The target is ribosome-binding factor A from bacteria: MPSSIRLKRISDRIKEDLSELLLKGVQDPRLTGVQVTDVRVDRELTFADVFVSAVEGQVRKKEVLSGLEHASGFLRSQLAANIELRTFPRLRFHWDPTPERADHIERLLASLRHEAASAPQAEKQEDDETEDSAGNE

The starting binder is a nanobody, numbered sequentially along its chain: QVQLAESGGGLVQPGGSLRLSCSASGGFGSIIEMGWYRQAPGKQRELVASIYTGRRIRTNYADSVKGRFTISRDNVEKRVYLEMNNLKPEDTAVYYCNALSLTGDYWGQGTQVTVSS

Predicted complex (target, then binder):
């Protein structure tokens, strides 16, 4: 398997496990509503760069990053235990402004669409959490 | 050294079913994902299905097998299964077990699945 595909699979696993841990496993109010938008692991597996946002946007940046740095050891330890690894990359946290900028663009496009014509509102967003219930047992 | 042992391949008629099994043994680090790939003669190896290890449940399927194949695992024994139903001649291939860890990925020797028309 090519090295880039392998690193992508590792990064995706960490992103999903960290997202669940932040949702269910952390009591710090600074971390309420935090979303993991991307994870990038270096080839040497020394660091995992974690990109985050919050629904409230940029006003929460300092609070969120401070909370993540405070919780860093706990998060790393829980990820290592959950994936059953003896060693785990160190976590580095970065703010991701992209969701906030994309949401602004969407609001602009929606206002233009409203002026041009009424748009059908029946289109459903395709959710990635569409359950892959194997339904097997 | 990590070893993967596949079983369950064979010859089956179209519309039939097979169940592949793969077990992991040896002194590898923690495996983070297991799955099945297949390779037909003259074609590239392709993902069939994969599943996460540990506490998080996540499965992945190739579009060509969705609804027909089911991947599952036994967390205690580091074993993964592929239940293949409604088999078609296009499913004829060598099926390889794959295990991914942080330090590398590991492959079984392959098991032949033949769906004869």

All structures and binding changes here are computed by a model rather than measured.

Problem: What does E33Q+L100V do to binding?

Solution: Decline, predicted to be large. In the starting design, our first baseline, binder Glu33 forms a salt bridge with target Arg9, and binder Leu100 rests against target Arg6 and Arg9. The variant cannot be placed reliably. Losing either the charge or some hydrophobic reach could be responsible.

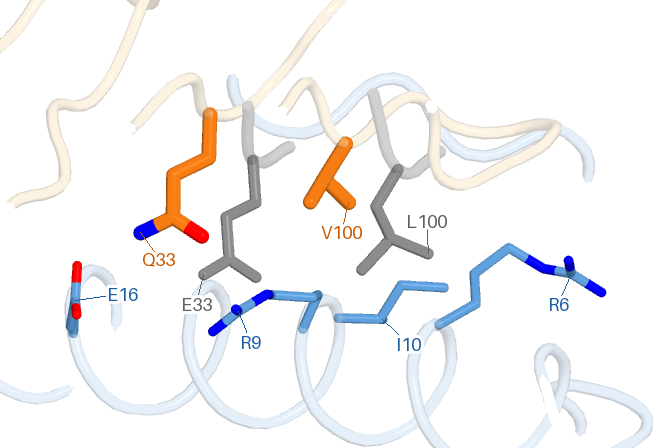
E33Q+L100V near target Arg6 and Arg9, with old side chains gray, new ones orange and target residues blue. Here and below, any dashes link polar atoms that lie close in one sampled model; the text counts only contacts that most of the models share.

Problem: How does S30G affect complex formation?

Solution: It is predicted to favour the complex, and joins the baseline. Ser30 in the binder's CDR1 lies against target Leu85, whereas Gly30 makes a backbone-to-backbone hydrogen bond with target Ile83. Glycine's flexibility may permit that approach. Elsewhere, binder Arg55 gains a backbone hydrogen bond to target Asn82, and binder Leu102 trades target Leu45 for Ile83.

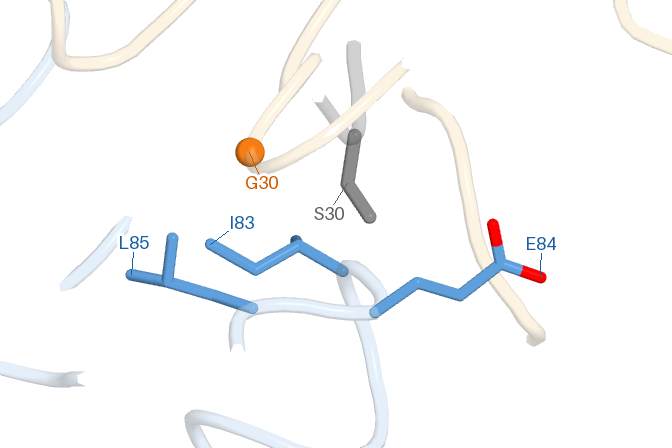
S30G beside target Ile83, Glu84 and Leu85.

Problem: Is I32Y harmful or helpful?

Solution: Very harmful, the model suggests. Binder Ile32 nestles against target Ile10, Arg13 and Ile83, with a backbone hydrogen bond to Arg13. With tyrosine, no convincing arrangement emerges. Its polar hydroxyl may suit this largely hydrophobic patch poorly.

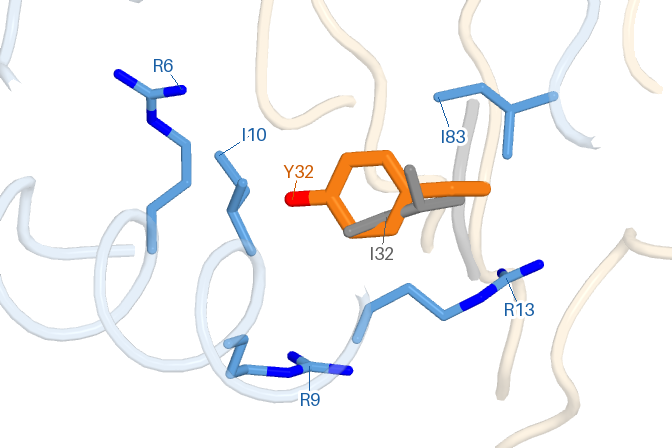
I32Y laid onto the baseline pose, near target Ile10, Arg13 and Ile83.

Problem: Does the nanobody bind better with G30S+T53I?

Solution: No, it is predicted to bind far worse. Binder Gly30 and Thr53 make backbone hydrogen bonds to target Ile83 and Arg13 respectively, while the variant's placement is uncertain. Undoing the helpful glycine plausibly contributes, but this trial cannot separate the edits.

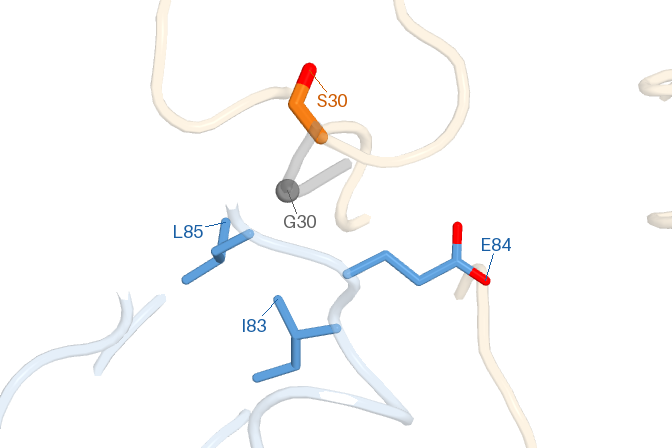
G30S beside target Ile83, Glu84 and Leu85.

Problem: Which word describes the effect of Y52K+T103I?

Solution: Decline, and a steep one as modelled. Binder Tyr52 lies against target Arg13 and Glu16 and hydrogen-bonds to the latter, while binder Thr103 only grazes target Arg6 and Leu45. The variant has no dependable pose. Losing the tyrosine is the likelier cause, though that is not isolated.

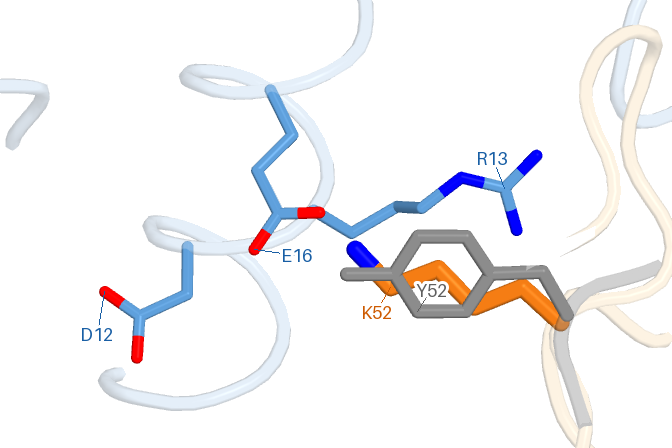
Y52K laid onto the baseline pose, near target Asp12, Arg13 and Glu16.

Problem: What do you expect of complex formation with T53S?

Solution: It is predicted to be disfavoured. Binder Thr53 has a backbone hydrogen bond to target Arg13, but Ser53 holds no lasting contact. The pose shifts, and despite some new polar contacts, binder Gly30, Ile32 and Tyr52 lose their hydrogen bonds to target Ile83, Arg13 and Glu16 respectively. Threonine's branched side chain may help hold CDR2 in shape.

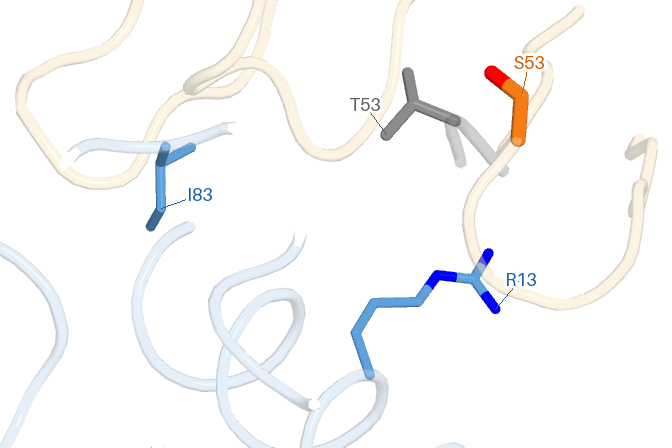
T53S near target Arg13 and Ile83.

Problem: Does I32F+T53D help or harm?

Solution: It harms greatly, by prediction. Binder Ile32 and Thr53 both make backbone hydrogen bonds to target Arg13, and the variant finds no clear position. An aspartate near an arginine sounds attractive, but it also removes threonine's branching next to the backbone. Neither edit can be blamed alone.

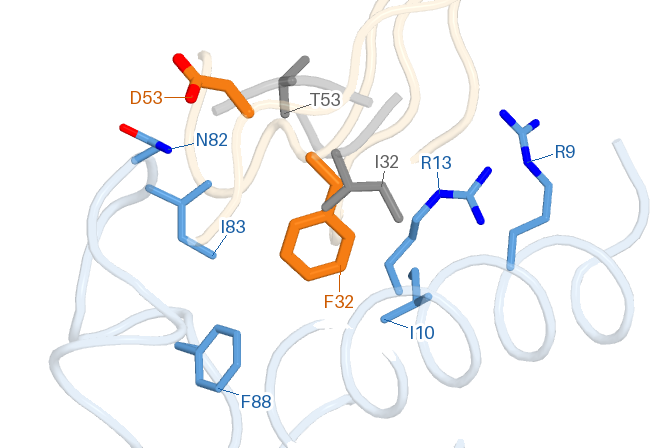
I32F+T53D near target Ile10, Arg13 and Ile83.

Problem: Is binding stronger with G29E+L100Q?

Solution: No, it is computed to be much weaker. Binder Gly29 merely brushes target Glu84 and Leu85, while binder Leu100 leans on target Met1, Arg6 and Arg9. No trustworthy complex emerges. Repulsion from target Glu84 and lost hydrophobic packing are both possible causes.

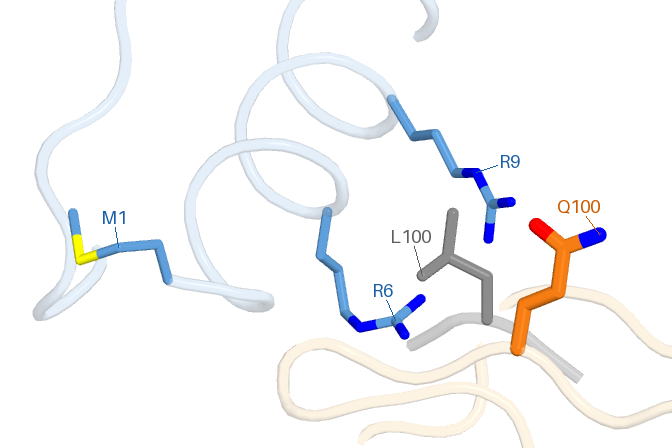
L100Q near target Met1, Arg6 and Arg9.

Problem: How would you sum up I32F+R56S?

Solution: Decline, expected to be severe. The edits replace binder Ile32, in its hydrophobic patch, and binder Arg56, which forms salt bridges with target Glu16, Asp17 and Glu20. Serine may be too short to cover that acidic stretch of helix, but without a reliable pose the cause stays open.

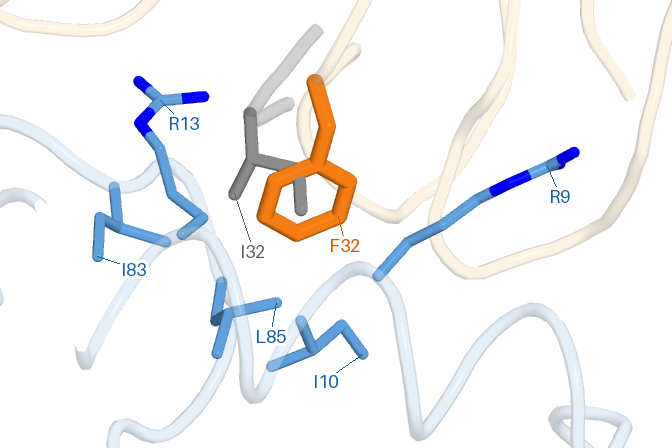
I32F near target Ile10, Arg13 and Ile83.

Problem: What happens to complex formation with L102H?

Solution: The model disfavours it. Leu102 in the binder's CDR3 touches target Ile10, Ile83 and Leu85 and makes a backbone hydrogen bond to target Arg6. Histidine instead meets target Leu45, Leu85 and Arg86, bonding to the Arg86 backbone, and binder Gly30 loses its hydrogen bond. A polar ring seems a poor match for this hydrophobic pocket.

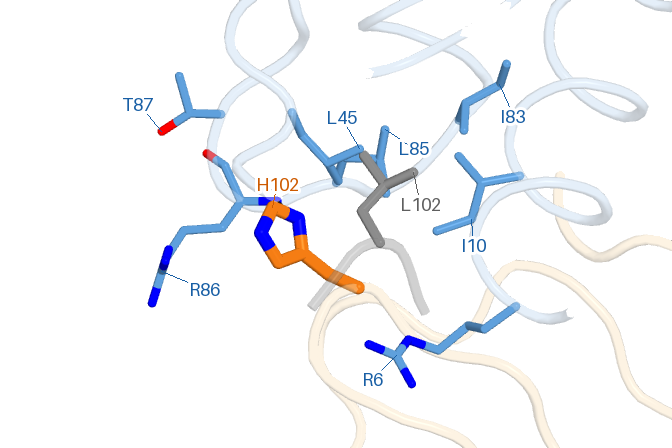
L102H among target Ile10, Leu45, Leu85 and Arg86.

Problem: Is R56I+L102W harmful or helpful?

Solution: Helpful, according to the prediction, and both edits enter the baseline. Binder Trp102 keeps leucine's contacts and also reaches target Ile14, Leu45, Phe88 and Pro89. Binder Ile56 gives up arginine's salt bridges but rests against target Asp17 and Glu20. Fuller packing of the pocket may outweigh the lost charge pairs, although neither edit is tested alone.

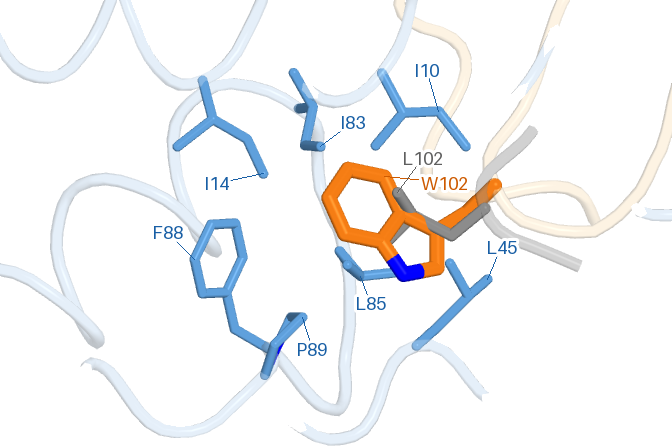
L102W among target Ile10, Ile14, Leu45, Phe88 and Pro89.

Problem: Does the nanobody bind better with T53I+W102F?

Solution: Yes, far better as modelled, and this becomes the baseline. Binder Ile53 keeps the backbone hydrogen bond to target Arg13, dropping a further bond that threonine gains in the previous trial. Binder Phe102 touches the same residues as tryptophan, so the contacts do not explain the gain. Isoleucine preserves threonine's branching and phenylalanine may fit more comfortably, but the credit belongs to the pair.

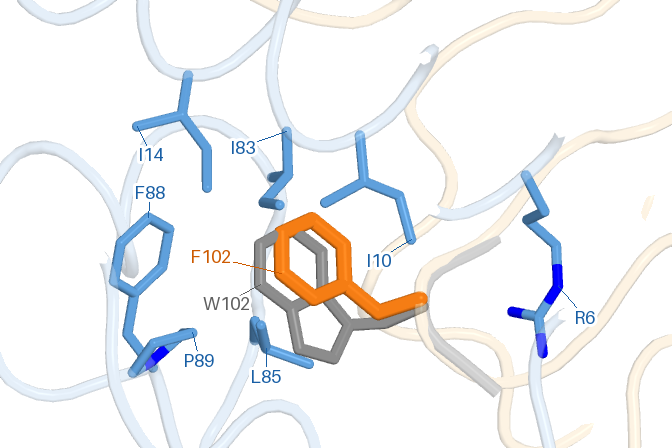
W102F among target Ile10, Ile14, Ile83, Leu85 and Phe88.

Problem: What follows from R58S+G104F?

Solution: Decline, computed to be large. Binder Arg58 forms a salt bridge with target Glu16, and binder Gly104 hardly meets target Arg6. The variant cannot be positioned with confidence. The lost charge pair, new bulk in CDR3, or both may be at fault.

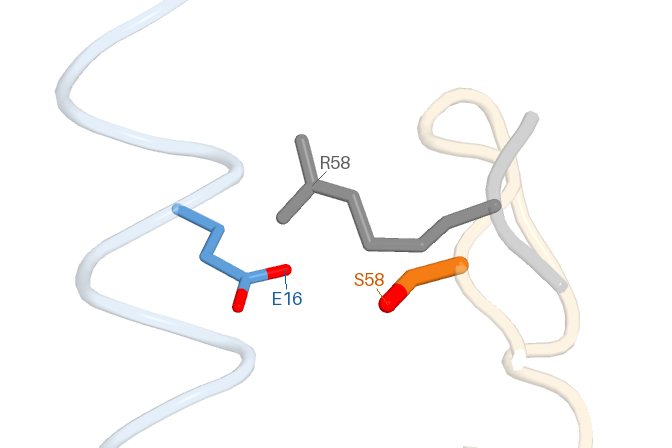
R58S beside target Glu16.

Problem: How does I32F alone affect complex formation?

Solution: It is predicted to leave it about the same, so the baseline keeps Ile32. Binder Phe32 retains the contacts with target Ile10 and Arg13, including the backbone hydrogen bond, and exchanges target Ile83 for Arg9. A ring can therefore fit here. That casts suspicion on tyrosine's hydroxyl and on the partner edits T53D and R56S, though those trials use a different baseline.

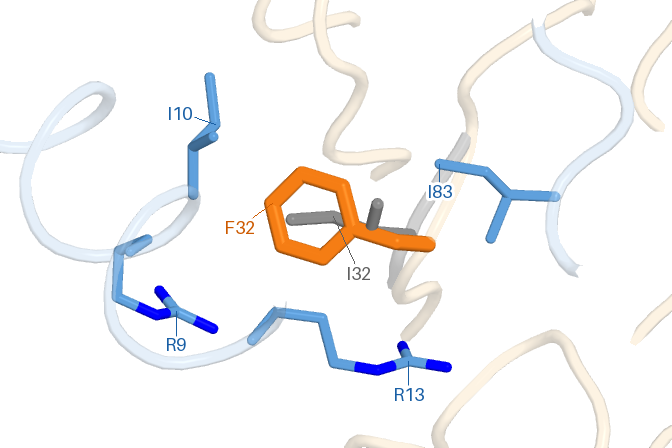
I32F near target Arg9, Ile10, Arg13 and Ile83.

Problem: Does L100N help or harm?

Solution: It is expected to harm binding badly. Binder Leu100 lies along target Arg6 and Arg9, and asparagine leaves no credible pose. Arginine has a hydrocarbon stem beneath its charged tip, which leucine probably covers better than a short polar residue can. The earlier trials containing valine or glutamine here are consistent with that reading.

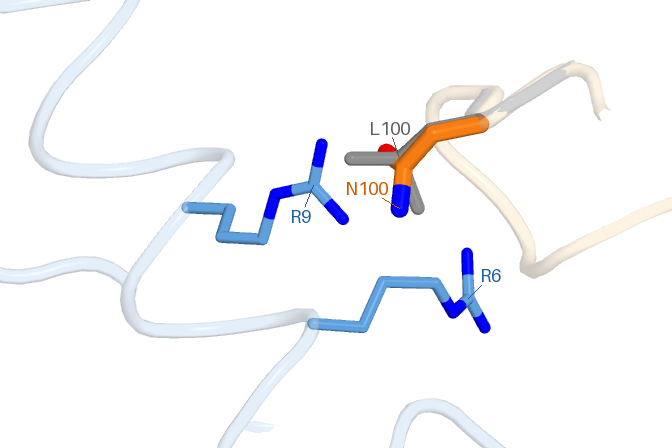
L100N laid onto the baseline pose, near target Arg6 and Arg9.

Problem: Does G30K+I53L improve binding?

Solution: No, predicted binding is far worse. Binder Gly30 and Ile53 make backbone hydrogen bonds to target Ile83 and Arg13, whereas the variant's contacts are unresolved. Lysine removes glycine's freedom, and leucine moves the branch away from the backbone. Either might disturb those bonds.

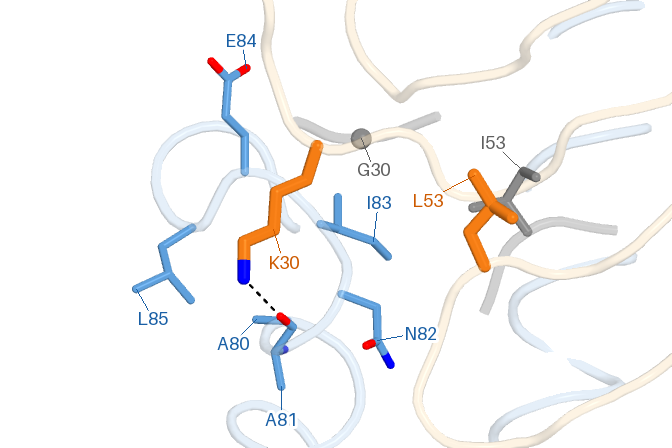
G30K+I53L near target Asn82, Ile83, Glu84 and Leu85.

Problem: Which word fits the effect of G30S+S101G?

Solution: Decline, a sharp one in the model. Binder Gly30 bonds to the backbone of target Ile83, and binder Ser101 makes a backbone hydrogen bond to target Arg6. The variant has no well-defined placement. Serine again displaces the favoured glycine, and a new glycine may loosen CDR3, but their shares are unknown.

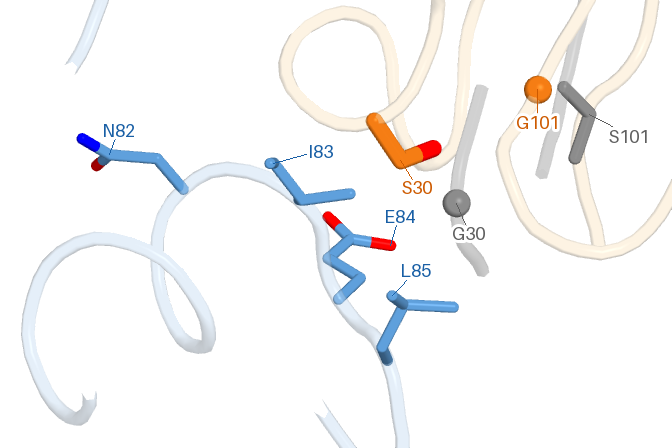
G30S+S101G with target Asn82, Ile83, Glu84 and Leu85.

The best design overall carries S30G+T53I+R56I+L102F and is predicted to bind far better than the start: QVQLAESGGGLVQPGGSLRLSCSASGGFGGIIEMGWYRQAPGKQRELVASIYIGRIIRTNYADSVKGRFTISRDNVEKRVYLEMNNLKPEDTAVYYCNALSFTGDYWGQGTQVTVSS

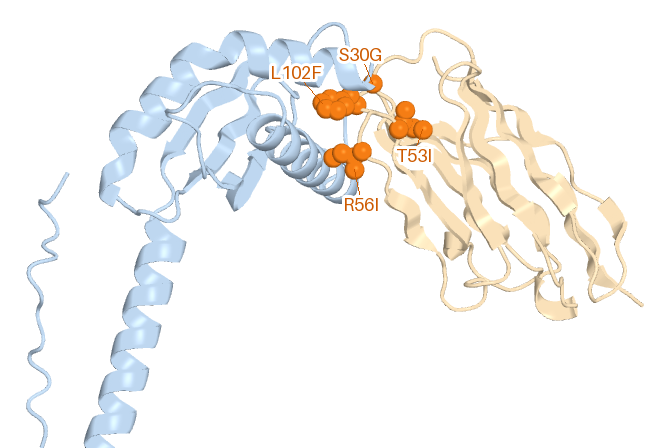
The final complex, with the target pale blue, the binder pale orange and the side chains changed by S30G+T53I+R56I+L102F as orange spheres.

What, then, does this target want? The predictions favour a hydrophobic aromatic residue at binder position 102, filling the pocket of target Ile10, Ile14, Leu45, Ile83, Leu85, Phe88 and Pro89. On the binder they also favour glycine at 30 against the target's backbone, isoleucine or phenylalanine at 32, leucine at 100, and a residue branched next to the backbone at 53. Isoleucine serves at 56, though its own contribution is untested.

Around this core, the best design keeps binder Glu33 paired with target Arg9, binder Tyr52 and Arg58 with target Glu16, binder Arg55 with target Asn82, and binder Lys78 with target Glu84. None of these is tested alone. The predictions argue most directly against giving the binder tyrosine at 32, serine at 53, asparagine at 100 or histidine at 102, and against giving up its glycine at 30.